# Mutating a nanobody against SsrA-binding protein

A lysine projects from a β-strand of SsrA-binding protein into the middle of this site, with histidines, a tryptophan and a phenylalanine around it. A binder here meets a positive charge set among aromatic rings. The starting binder was a 123-residue nanobody (VHH).

Target sequence: MSKHKVSPATIAKNKKALHDYTILEKFEAGIVLQGWEVKSIRAGKVQMVDSHVHIKHGEAWLFNCLITPLLSASTHVVADAAATRKLLLNRREINKIMGRIEQKGFTCIPLSMYWKGPRVKVEIALAQGKKVHDKRQAQKDKDWAREKDRLFKKAYK

Starting nanobody: QVQLVESGGGLAKPGGSLRLSCVATGTEISNFIMGWYRQAPGKDRELVAEIFPGGAIFYADSVKGRFTISRDDAKNAVYLQMSDLKSEDTAVYYCNIEDPRSFRSRSSQKRYWGQGTRVTVSS

Structure prediction before any mutation:
């Protein structure tokens, strides 16, 4: 086996993330999918641009990863292309990611989605924004955080 | 700019029901985590329920099976249907909005809150 990961069945890549971030540590995650999502993935209907990973309630979640429903998804199944999806990591990995993203300047991003045998995997990474490309996003996040803080102080009294 | 307005609180008897509503203005909620928290006198604010974009839901153990959270992104609103109310459910209930894309600024990661709506459950 080569010393590099071989990914013979790439489904999607988050090219923007690889350009915009310095990758510090990578993790391989499983993903909880509904049947319609698996069918859409087989048809290549996945876009990972602007997706994010967040730790909530002790679990890892993939936000804003678009999986477009096939035309046959009209039954009782609610097919939301942008649905939040649970990622599968062991407890140690979740704790490590959670501890690191609580530090300023760190974030967790999805890098790619791929087949590993019959299973779909998502490569995610602890990352740090690159200075030049990150300035506009950091300013937007800062403006949003400042607005949130103002409203929180008002409501919390 | 973002404002959350809760309504639907009030007095209920044990075993009764109430429906809380929260309407957001100043942003569209479709990409945000929406939630309900509560704070009883002398206690810390605690999570009651959250609903993610796309509909994934979390409930606190204390309300699971009795409360139902839902969202209507077209009306820019989130709801909490409370059933089988108990005296320990007495609290001020706060609507919350969180942008999951801003999580990397942990110390500045803030939630927007409404003014709250009071729920009192008394015999």
């Amino acid at each position: 086996m080569s010393k590099h990961k071989v990914s013979p069945a790439t489904i999607a890549k988050n090219k923007k993330a690889l350009h915009d971030y310095t990758i510090l540590e990578k993790f391989e995650a499983g993903i909880v999918l509904q049947g319609w999502e698996v069918k859409s993935i087989r048809a290549g209907k996945v876009q990972m641009v602007d997706s994010h990973v967040h730790i909530k309630h002790g679990e890892a979640w993939l936000f804003n990863c678009l999986i477009t429903p096939l035309l046959s998804a009209s039954t009782h199944v609610v097919a939301d292309a942008a649905a939040t999806r649970k990622l599968l990591l062991n407890r140690r990995e979740i704790n490590k990611i959670m501890g690191r993203i609580e530090q300023k300047g760190f974030t967790c991003i999805p890098l790619s989605m791929y087949w590993k045998g019959p299973r779909v995997k998502v490569e995610i990474a602890l990352a740090q924004g690159k200075k030049v490309h990150d300035k506009r996003q950091a300013q937007k996040d800062k403006d949003w955080a400042r607005e949130k803080d103002r409203l929180f102080k008002k409501a919390y009294k | 700019q973002v404002q959350l307005v809760e309504s639907g609180g009030g007095l209920a008897k044990p075993g009764g029901s109430l429906r809380l509503s929260c309407v957001a203005t100043g942003t569209e909620i479709s990409n945000f985590i929406m939630g309900w928290y509560r704070q009883a006198p002398g206690k810390d604010r605690e999570l009651v329920a959250e609903i993610f974009p796309g509909g994934a839901i979390f409930y606190a153990d204390s309300v699971k099976g009795r409360f139902t959270i839902s969202r209507d992104d077209a009306k820019n609103a989130v709801y909490l249907q409370m059933s089988d109310l108990k005296s320990e459910d007495t609290a001020v209930y706060y609507c919350n909005i969180e942008d999951p894309r801003s999580f990397r600024s942990r110390s500045s990661q803030k939630r927007y809150w409404g003014q709250g709506t009071r729920v009192t459950v008394s015999s």

All structures and outcomes below came from a structural model, so they are plausible predictions that no experiment has checked. Residues are numbered sequentially along each chain, without an antibody numbering scheme.

That lysine is target K56. In the starting model it formed salt bridges with binder E50 in CDR2 and E98 in CDR3, while binder R111 placed a like charge nearby. Binder F52 lay against target K56, W61, F63 and T84, and binder I33 and P100 also touched F63. Each variant was compared with its parent, the best design up to that point.

## E50Q + S108I

E50Q + S108I was predicted to bind worse than the starting design. In the parent, binder E50 paired with target K56 and hydrogen bonded to H57, whereas S108 in CDR3 had no stable contact. Glutamine keeps the shape of glutamate but lacks its charge, so a lost salt bridge is a reasonable suspect. The variant could not be placed reliably on the target, however, and S108I may have contributed. The parent was kept.

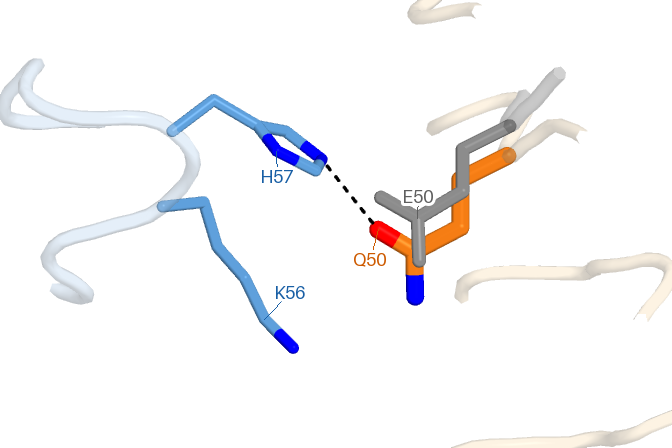
E50Q beside target K56 and H57, with the old side chain in gray, the new one in orange and target residues in blue. In every panel, a dashed line is a polar contact in that particular model; the text goes by what most predictions agree on, which may be fewer bonds.

## S107T + K110G

Predicted affinity was essentially unchanged by S107T + K110G. Neither CDR3 position held a lasting contact with the target before or after mutation, which probably explains why an added methyl group and a deleted lysine side chain mattered so little. The pose moved, and binder F103 came away from target H54. Neither mutation was carried forward.

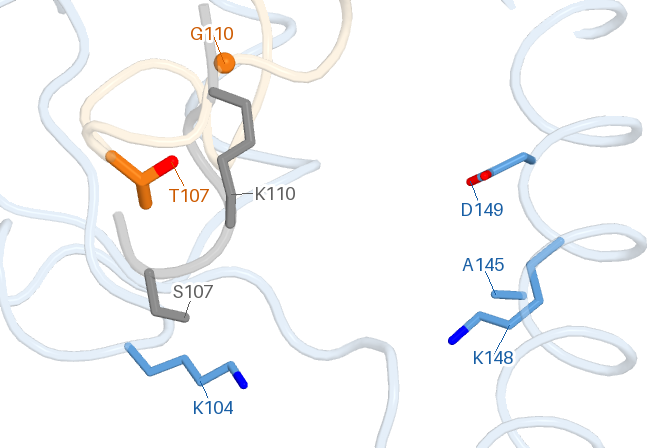
S107T and K110G with target K104, A145, K148 and D149.

## R101E + R104L

The R101E + R104L variant underperformed in silico and was dropped. These CDR3 arginines had only grazed the target, R101 at H52 and R104 at T107, and the variant had no dependable pose. Such light contacts do not explain the result. Reversing one charge and removing another might have altered the loop's conformation or its electrostatics.

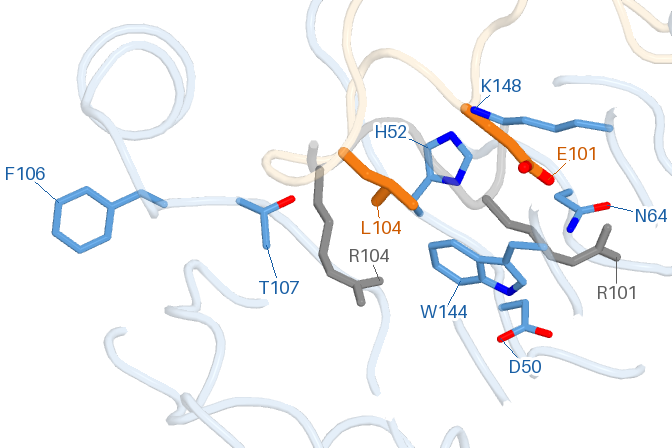
R101E and R104L with nearby target residues, including D50, H52, T107 and W144.

## N31R + S105Y

N31R + S105Y was expected to enhance affinity, and it became the new parent. Binder N31 in CDR1 had made no consistent contact, while the longer arginine just reached target N64 and A82. Position 105 in CDR3 had no stable partner as either serine or tyrosine. The pose shifted, but the contacts offer little explanation for the gain, and neither mutation can be credited alone.

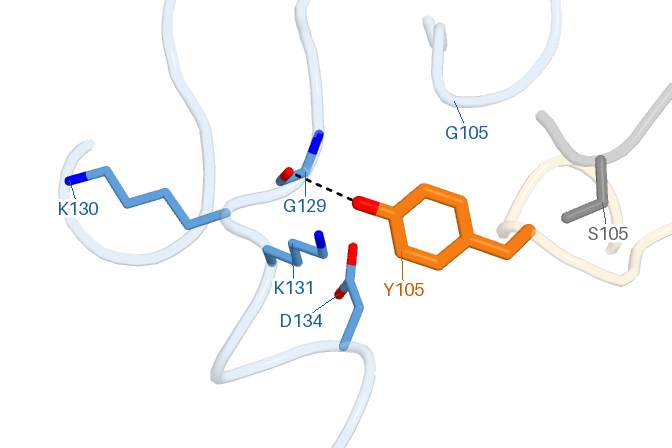
S105Y near target G105, G129, K130, K131 and D134, with the old binder superimposed on the new pose.

## E98I + R106K

Predicted affinity decreased with E98I + R106K. In this parent, binder E98 hydrogen bonded to target H54 as well as pairing with K56. Isoleucine can do neither, and it found no steady contact.

The pose changed, and other CDR3 residues picked up interactions. Binder K106, unlike the arginine before it, lay against target I101 and E102 and hydrogen bonded to the I101 backbone. Binder P100 and R104 engaged target H52, and F103 reached F63. These additions apparently could not make up for losing the acid beside K56, and the parent stayed.

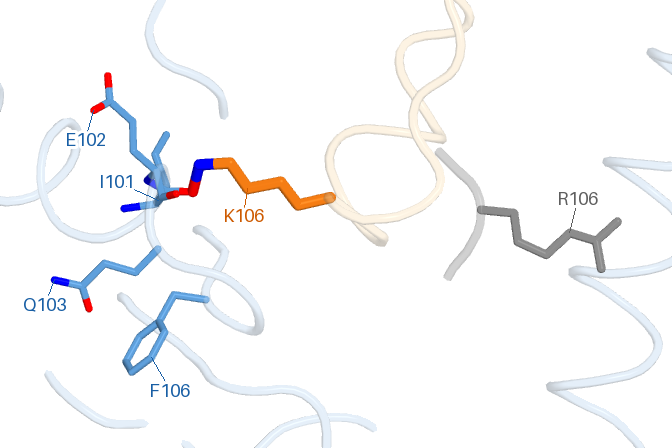
R106K near target I101, E102, Q103 and F106, with the old binder superimposed on the new pose.

## F52L + G54L

The CDR2 pair F52L + G54L was predicted to bind much worse and was discarded. Leucine at binder position 52 still touched target W61, F63 and T84, but lost the contact that phenylalanine had made with K56. A flat ring can lie along a lysine side chain in a way that a branched aliphatic group imitates poorly.

Binder G54 had brushed target D80 and A83, whereas L54 pressed against A82. The pose shifted, and the main-chain hydrogen bond between binder P53 and target T84 disappeared. The missing ring, the added bulk or both may have displaced the loop.

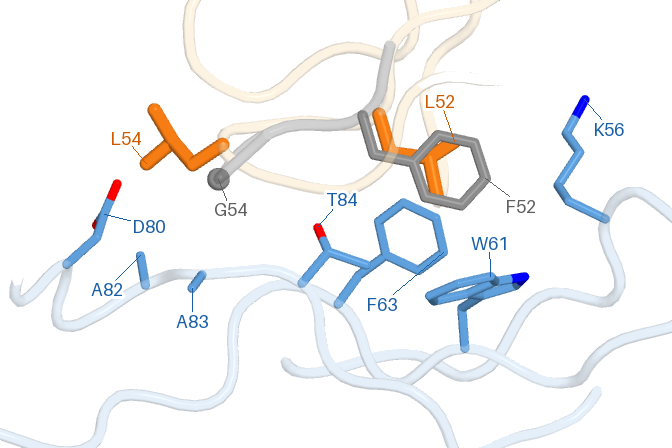
F52L and G54L with target K56, W61, F63, D80, A82, A83 and T84.

## F52Y + Y105R

F52Y + Y105R was expected to reduce affinity sharply, so the parent was retained. No reliable complex emerged. Tyrosine preserves the ring at binder position 52, but its hydroxyl needs room and a polar partner, which the surface formed by target K56, W61, F63 and T84 may not offer. Binder Y105 had no stable contact to lose in this parent, although introducing a charge there could also have hurt.

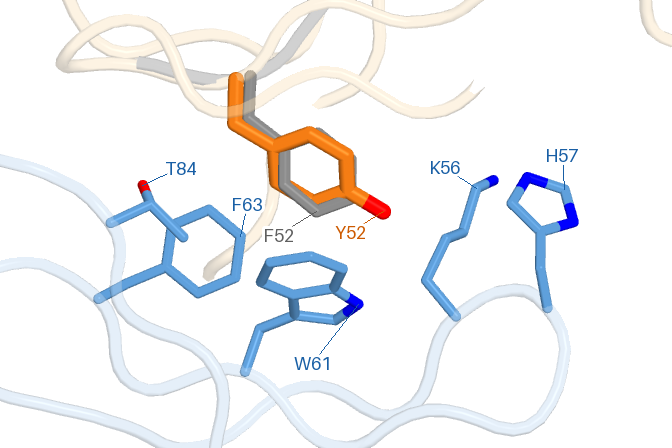
F52Y among target K56, H57, W61, F63 and T84.

## E50L + P100S

With E50L + P100S, predicted affinity fell steeply, and the variant was set aside. Leucine cannot reproduce the salt bridge from binder E50 to target K56 or its hydrogen bond to H57. Serine replaced a proline that rested on target F63 and probably stiffened CDR3. The model settled on no convincing pose, and either loss could have been responsible.

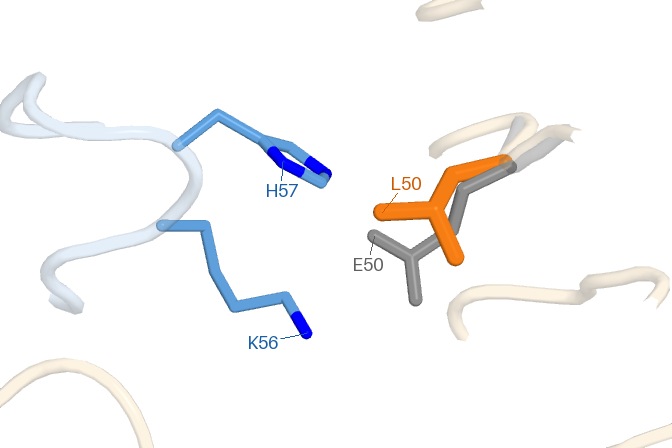
E50L beside target K56 and H57, with the variant superimposed on the earlier design's pose.

## E50D + E98Y

The E50D + E98Y variant underperformed badly in silico and was not kept. It altered both of the binder acids that flanked target K56, and its placement was uncertain. Aspartate retains the charge at position 50 but is a methylene shorter, so it may have fallen short of K56 and H57. Tyrosine at 98 removed a charge and put a large ring where glutamate had engaged H54 and K56.

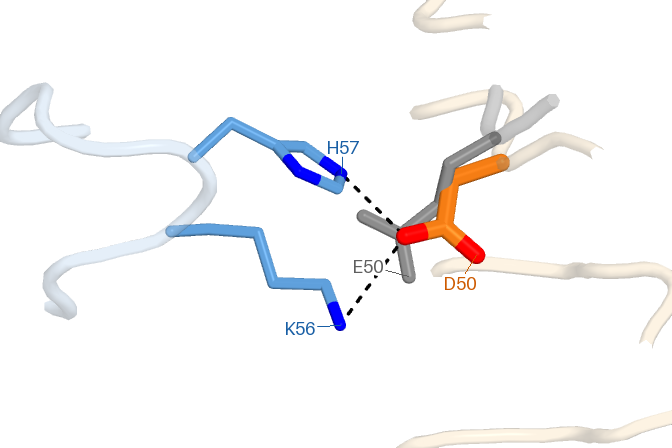
E50D beside target K56 and H57.

## P53I + F58Y

P53I + F58Y outperformed its parent in silico and replaced it, bringing N31R and S105Y along. In CDR2, I53 preserved the main-chain hydrogen bond to target T84, though it gave up proline's other bond to T84 and its contact with F63. Binder F58 had lain against target H57 and W61. Y58 stayed on H57 and met E59 instead, a polar neighbor that suits a hydroxyl-bearing ring.

The pose also shifted. Binder R31 formed a salt bridge with target D80, while binder F32 and Q1 reached target F152 and K153, respectively. The gain may owe as much to this repositioning as to either new side chain.

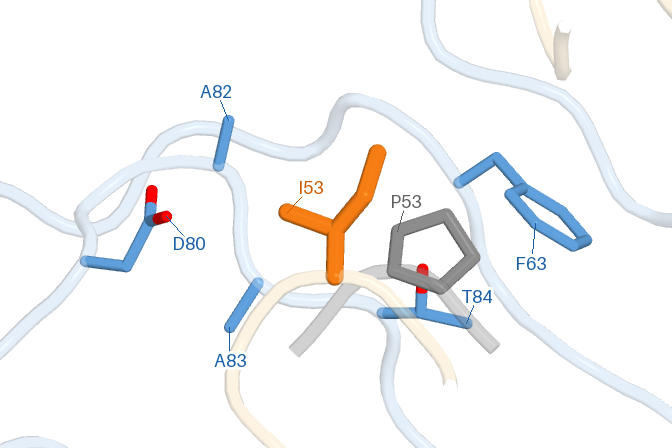
P53I with target F63, D80, A82, A83 and T84.

## I33K + D99N

A large decrease in predicted affinity followed I33K + D99N, leaving the parent in place. Binder I33 in CDR1 had fitted against target K56 and F63, so lysine would put a positive charge beside another and remove a hydrophobic contact. Binder D99 in CDR3 had rested on target W144, and asparagine is similar in size but neutral. I33K looks the likelier cause, but the mutations were not separated and there was no trustworthy pose to inspect.

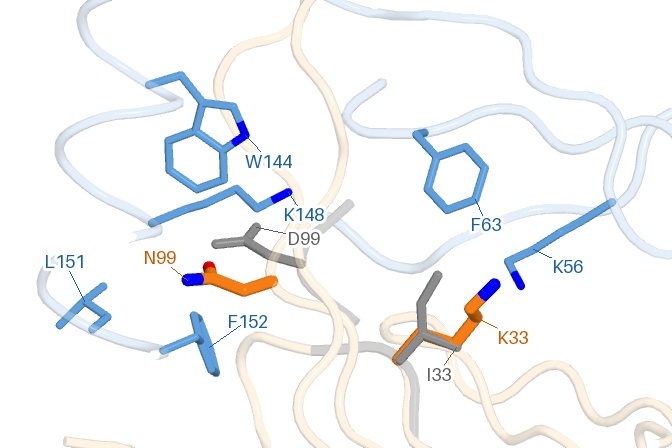
I33K and D99N near target K56, F63, W144 and F152, with the variant superimposed on the earlier design's pose.

## E98D + R111H

E98D + R111H was predicted to bind worse, and neither mutation was retained. Binder D98 still formed the salt bridge with target K56. Replacing binder R111 removed a like charge near that lysine, but H111 only skimmed target Y156, with which arginine had shared a main-chain hydrogen bond.

Binder R104 also lost its backbone hydrogen bond to target Q137, while binder I97 and Y112 gained contacts with target F152 and K148. The lost bonds, or a poorer fit of the shorter acid, may have outweighed any relief from repulsion.

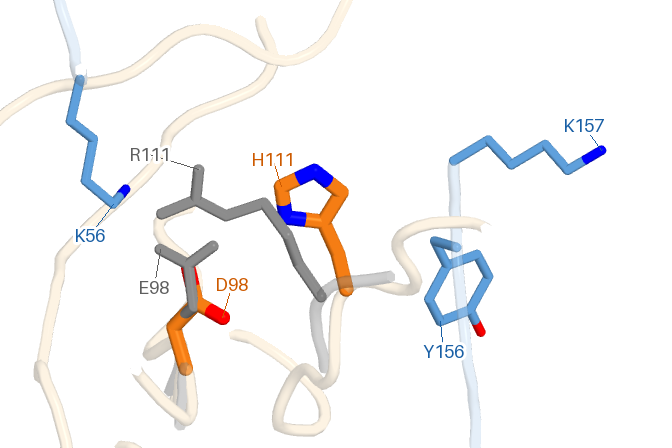
E98D and R111H with target K56, Y156 and K157.

## F52T + D99Q

F52T + D99Q was expected to reduce affinity greatly and went no further. Threonine is too small to span target K56, W61, F63 and T84 as binder F52 did, and glutamine removed the charge from binder D99 beside target W144. The model could not dock the variant with confidence. Taken with the leucine and tyrosine variants, this suggests that position 52 prefers phenylalanine, although each carried a second mutation.

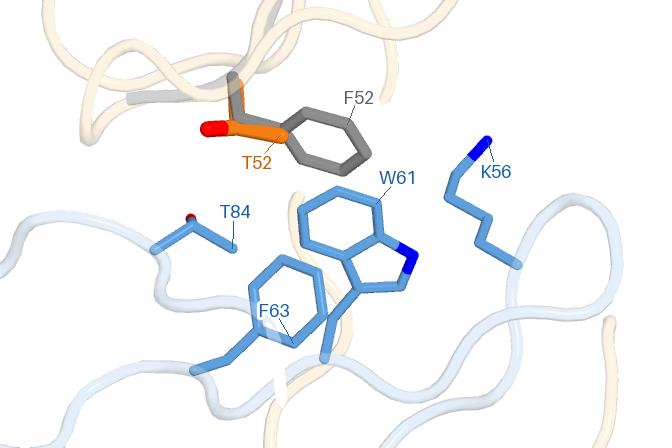
F52T among target K56, W61, F63 and T84, with the variant superimposed on the earlier design's pose.

## Y105L + Y112A

Y105L + Y112A performed about as well as the parent in silico. By this stage binder Y105 lay on a target helix, against K140, D141 and W144, and leucine kept the D141 and W144 contacts. Alanine at binder position 112 still touched target F152 but no longer reached K154.

Binder Q1 moved from target K153 to K154 and binder K110 met K148, while binder F103 and R104 lost backbone hydrogen bonds to target H52 and Q137. Partial hydrophobic contact seemed sufficient at both mutated positions, but with no gain the tyrosines were kept.

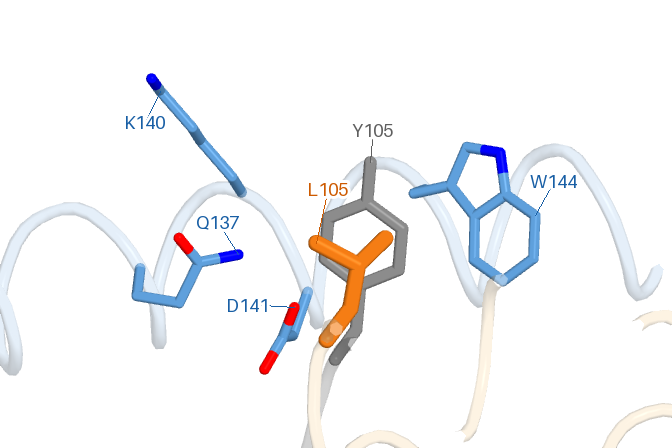
Y105L with target Q137, K140, D141 and W144.

## F103N + S107H

The CDR3 variant F103N + S107H underperformed in silico and was rejected. Binder F103 had covered target H54, K56 and F63 and made a backbone hydrogen bond to H52. The smaller, polar asparagine barely reached H52 and H54. Binder S107 had been at the fringe of target D141, W144 and A145, whereas H107 lay against K104.

In the shifted pose, binder P100 hydrogen bonded to target H52, and R104 to Y21 and T107. Binder Q1, F32 and R101 left target K153, F152 and W144, respectively. Losing the ring plausibly loosened the central packing, though H107 may have helped pull the loop away.

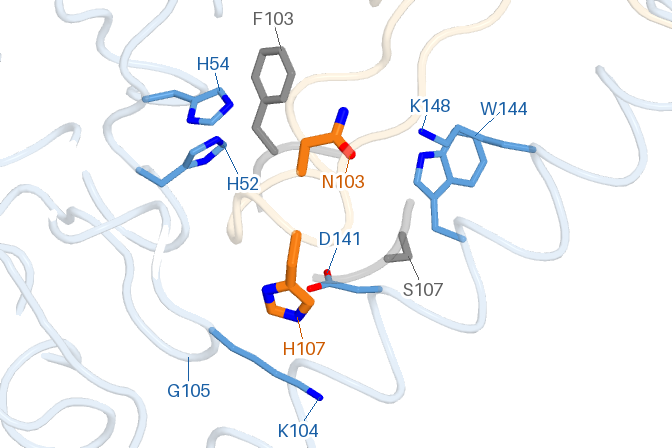
F103N and S107H with nearby target residues, including H52, H54, K104 and W144.

## I53M + S102A

I53M + S102A decreased predicted affinity, so the parent stood. Binder M53 kept the main-chain hydrogen bond to target T84 and added a contact with F63. In CDR3, A102 rested on target W144 as serine had. Elsewhere, binder Y112 gained target A155, but Q1 left K153 and F103 lost its backbone bond to H52. The contacts at the mutated positions do not account for the decrease.

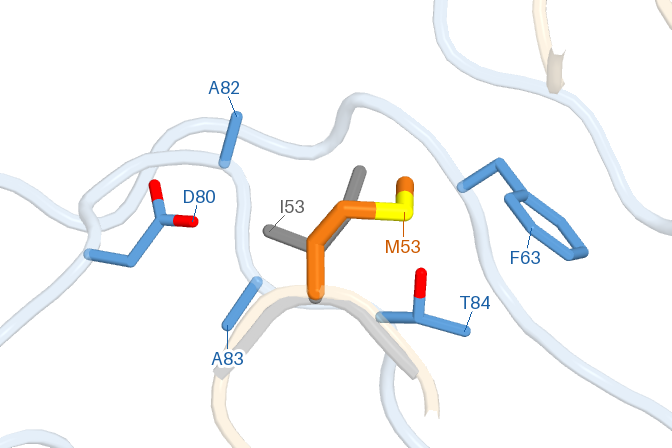
I53M with target F63, D80, A82, A83 and T84.

## The resulting design

The best design carried N31R + P53I + F58Y + S105Y. It was predicted to bind much better than the starting nanobody, and its interface was modelled with confidence.

Final nanobody: QVQLVESGGGLAKPGGSLRLSCVATGTEISRFIMGWYRQAPGKDRELVAEIFIGGAIYYADSVKGRFTISRDDAKNAVYLQMSDLKSEDTAVYYCNIEDPRSFRYRSSQKRYWGQGTRVTVSS

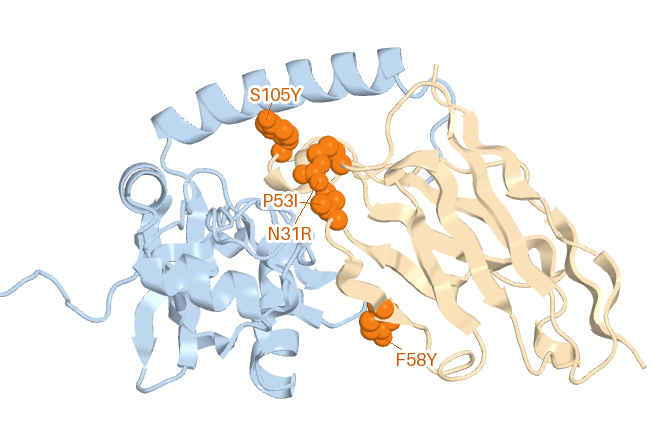
The whole final complex, with the target in pale blue, the binder in pale orange and side chains that differ from the start as orange spheres.

## What this target wants from a binder

The predictions favor acids on either side of target K56, supplied here by binder E50 and E98, and a hydrophobic surround that covers K56, W61 and F63. Phenylalanine was preferred at binder positions 52 and 103, supported by I33 and P100. Because mutations came in pairs, these individual preferences remain inferences.

Around that center, the favored design had a main-chain hydrogen bond from I53 to target T84, an arginine at 31 opposite target D80, and a tyrosine at 58 against target H57 and E59. CDR3 extended over target W144 and, with the framework and F32, along the target's tail from L151 to Y156. This edge appeared more forgiving, accepting leucine at 105 together with alanine at 112.

The models argue against neutralizing or shortening the glutamates, adding positive charge beside K56, replacing the central phenylalanines or crowding binder G54. They also caution against judging by added contacts alone, since new peripheral interactions did not rescue variants that gave up their hold on K56.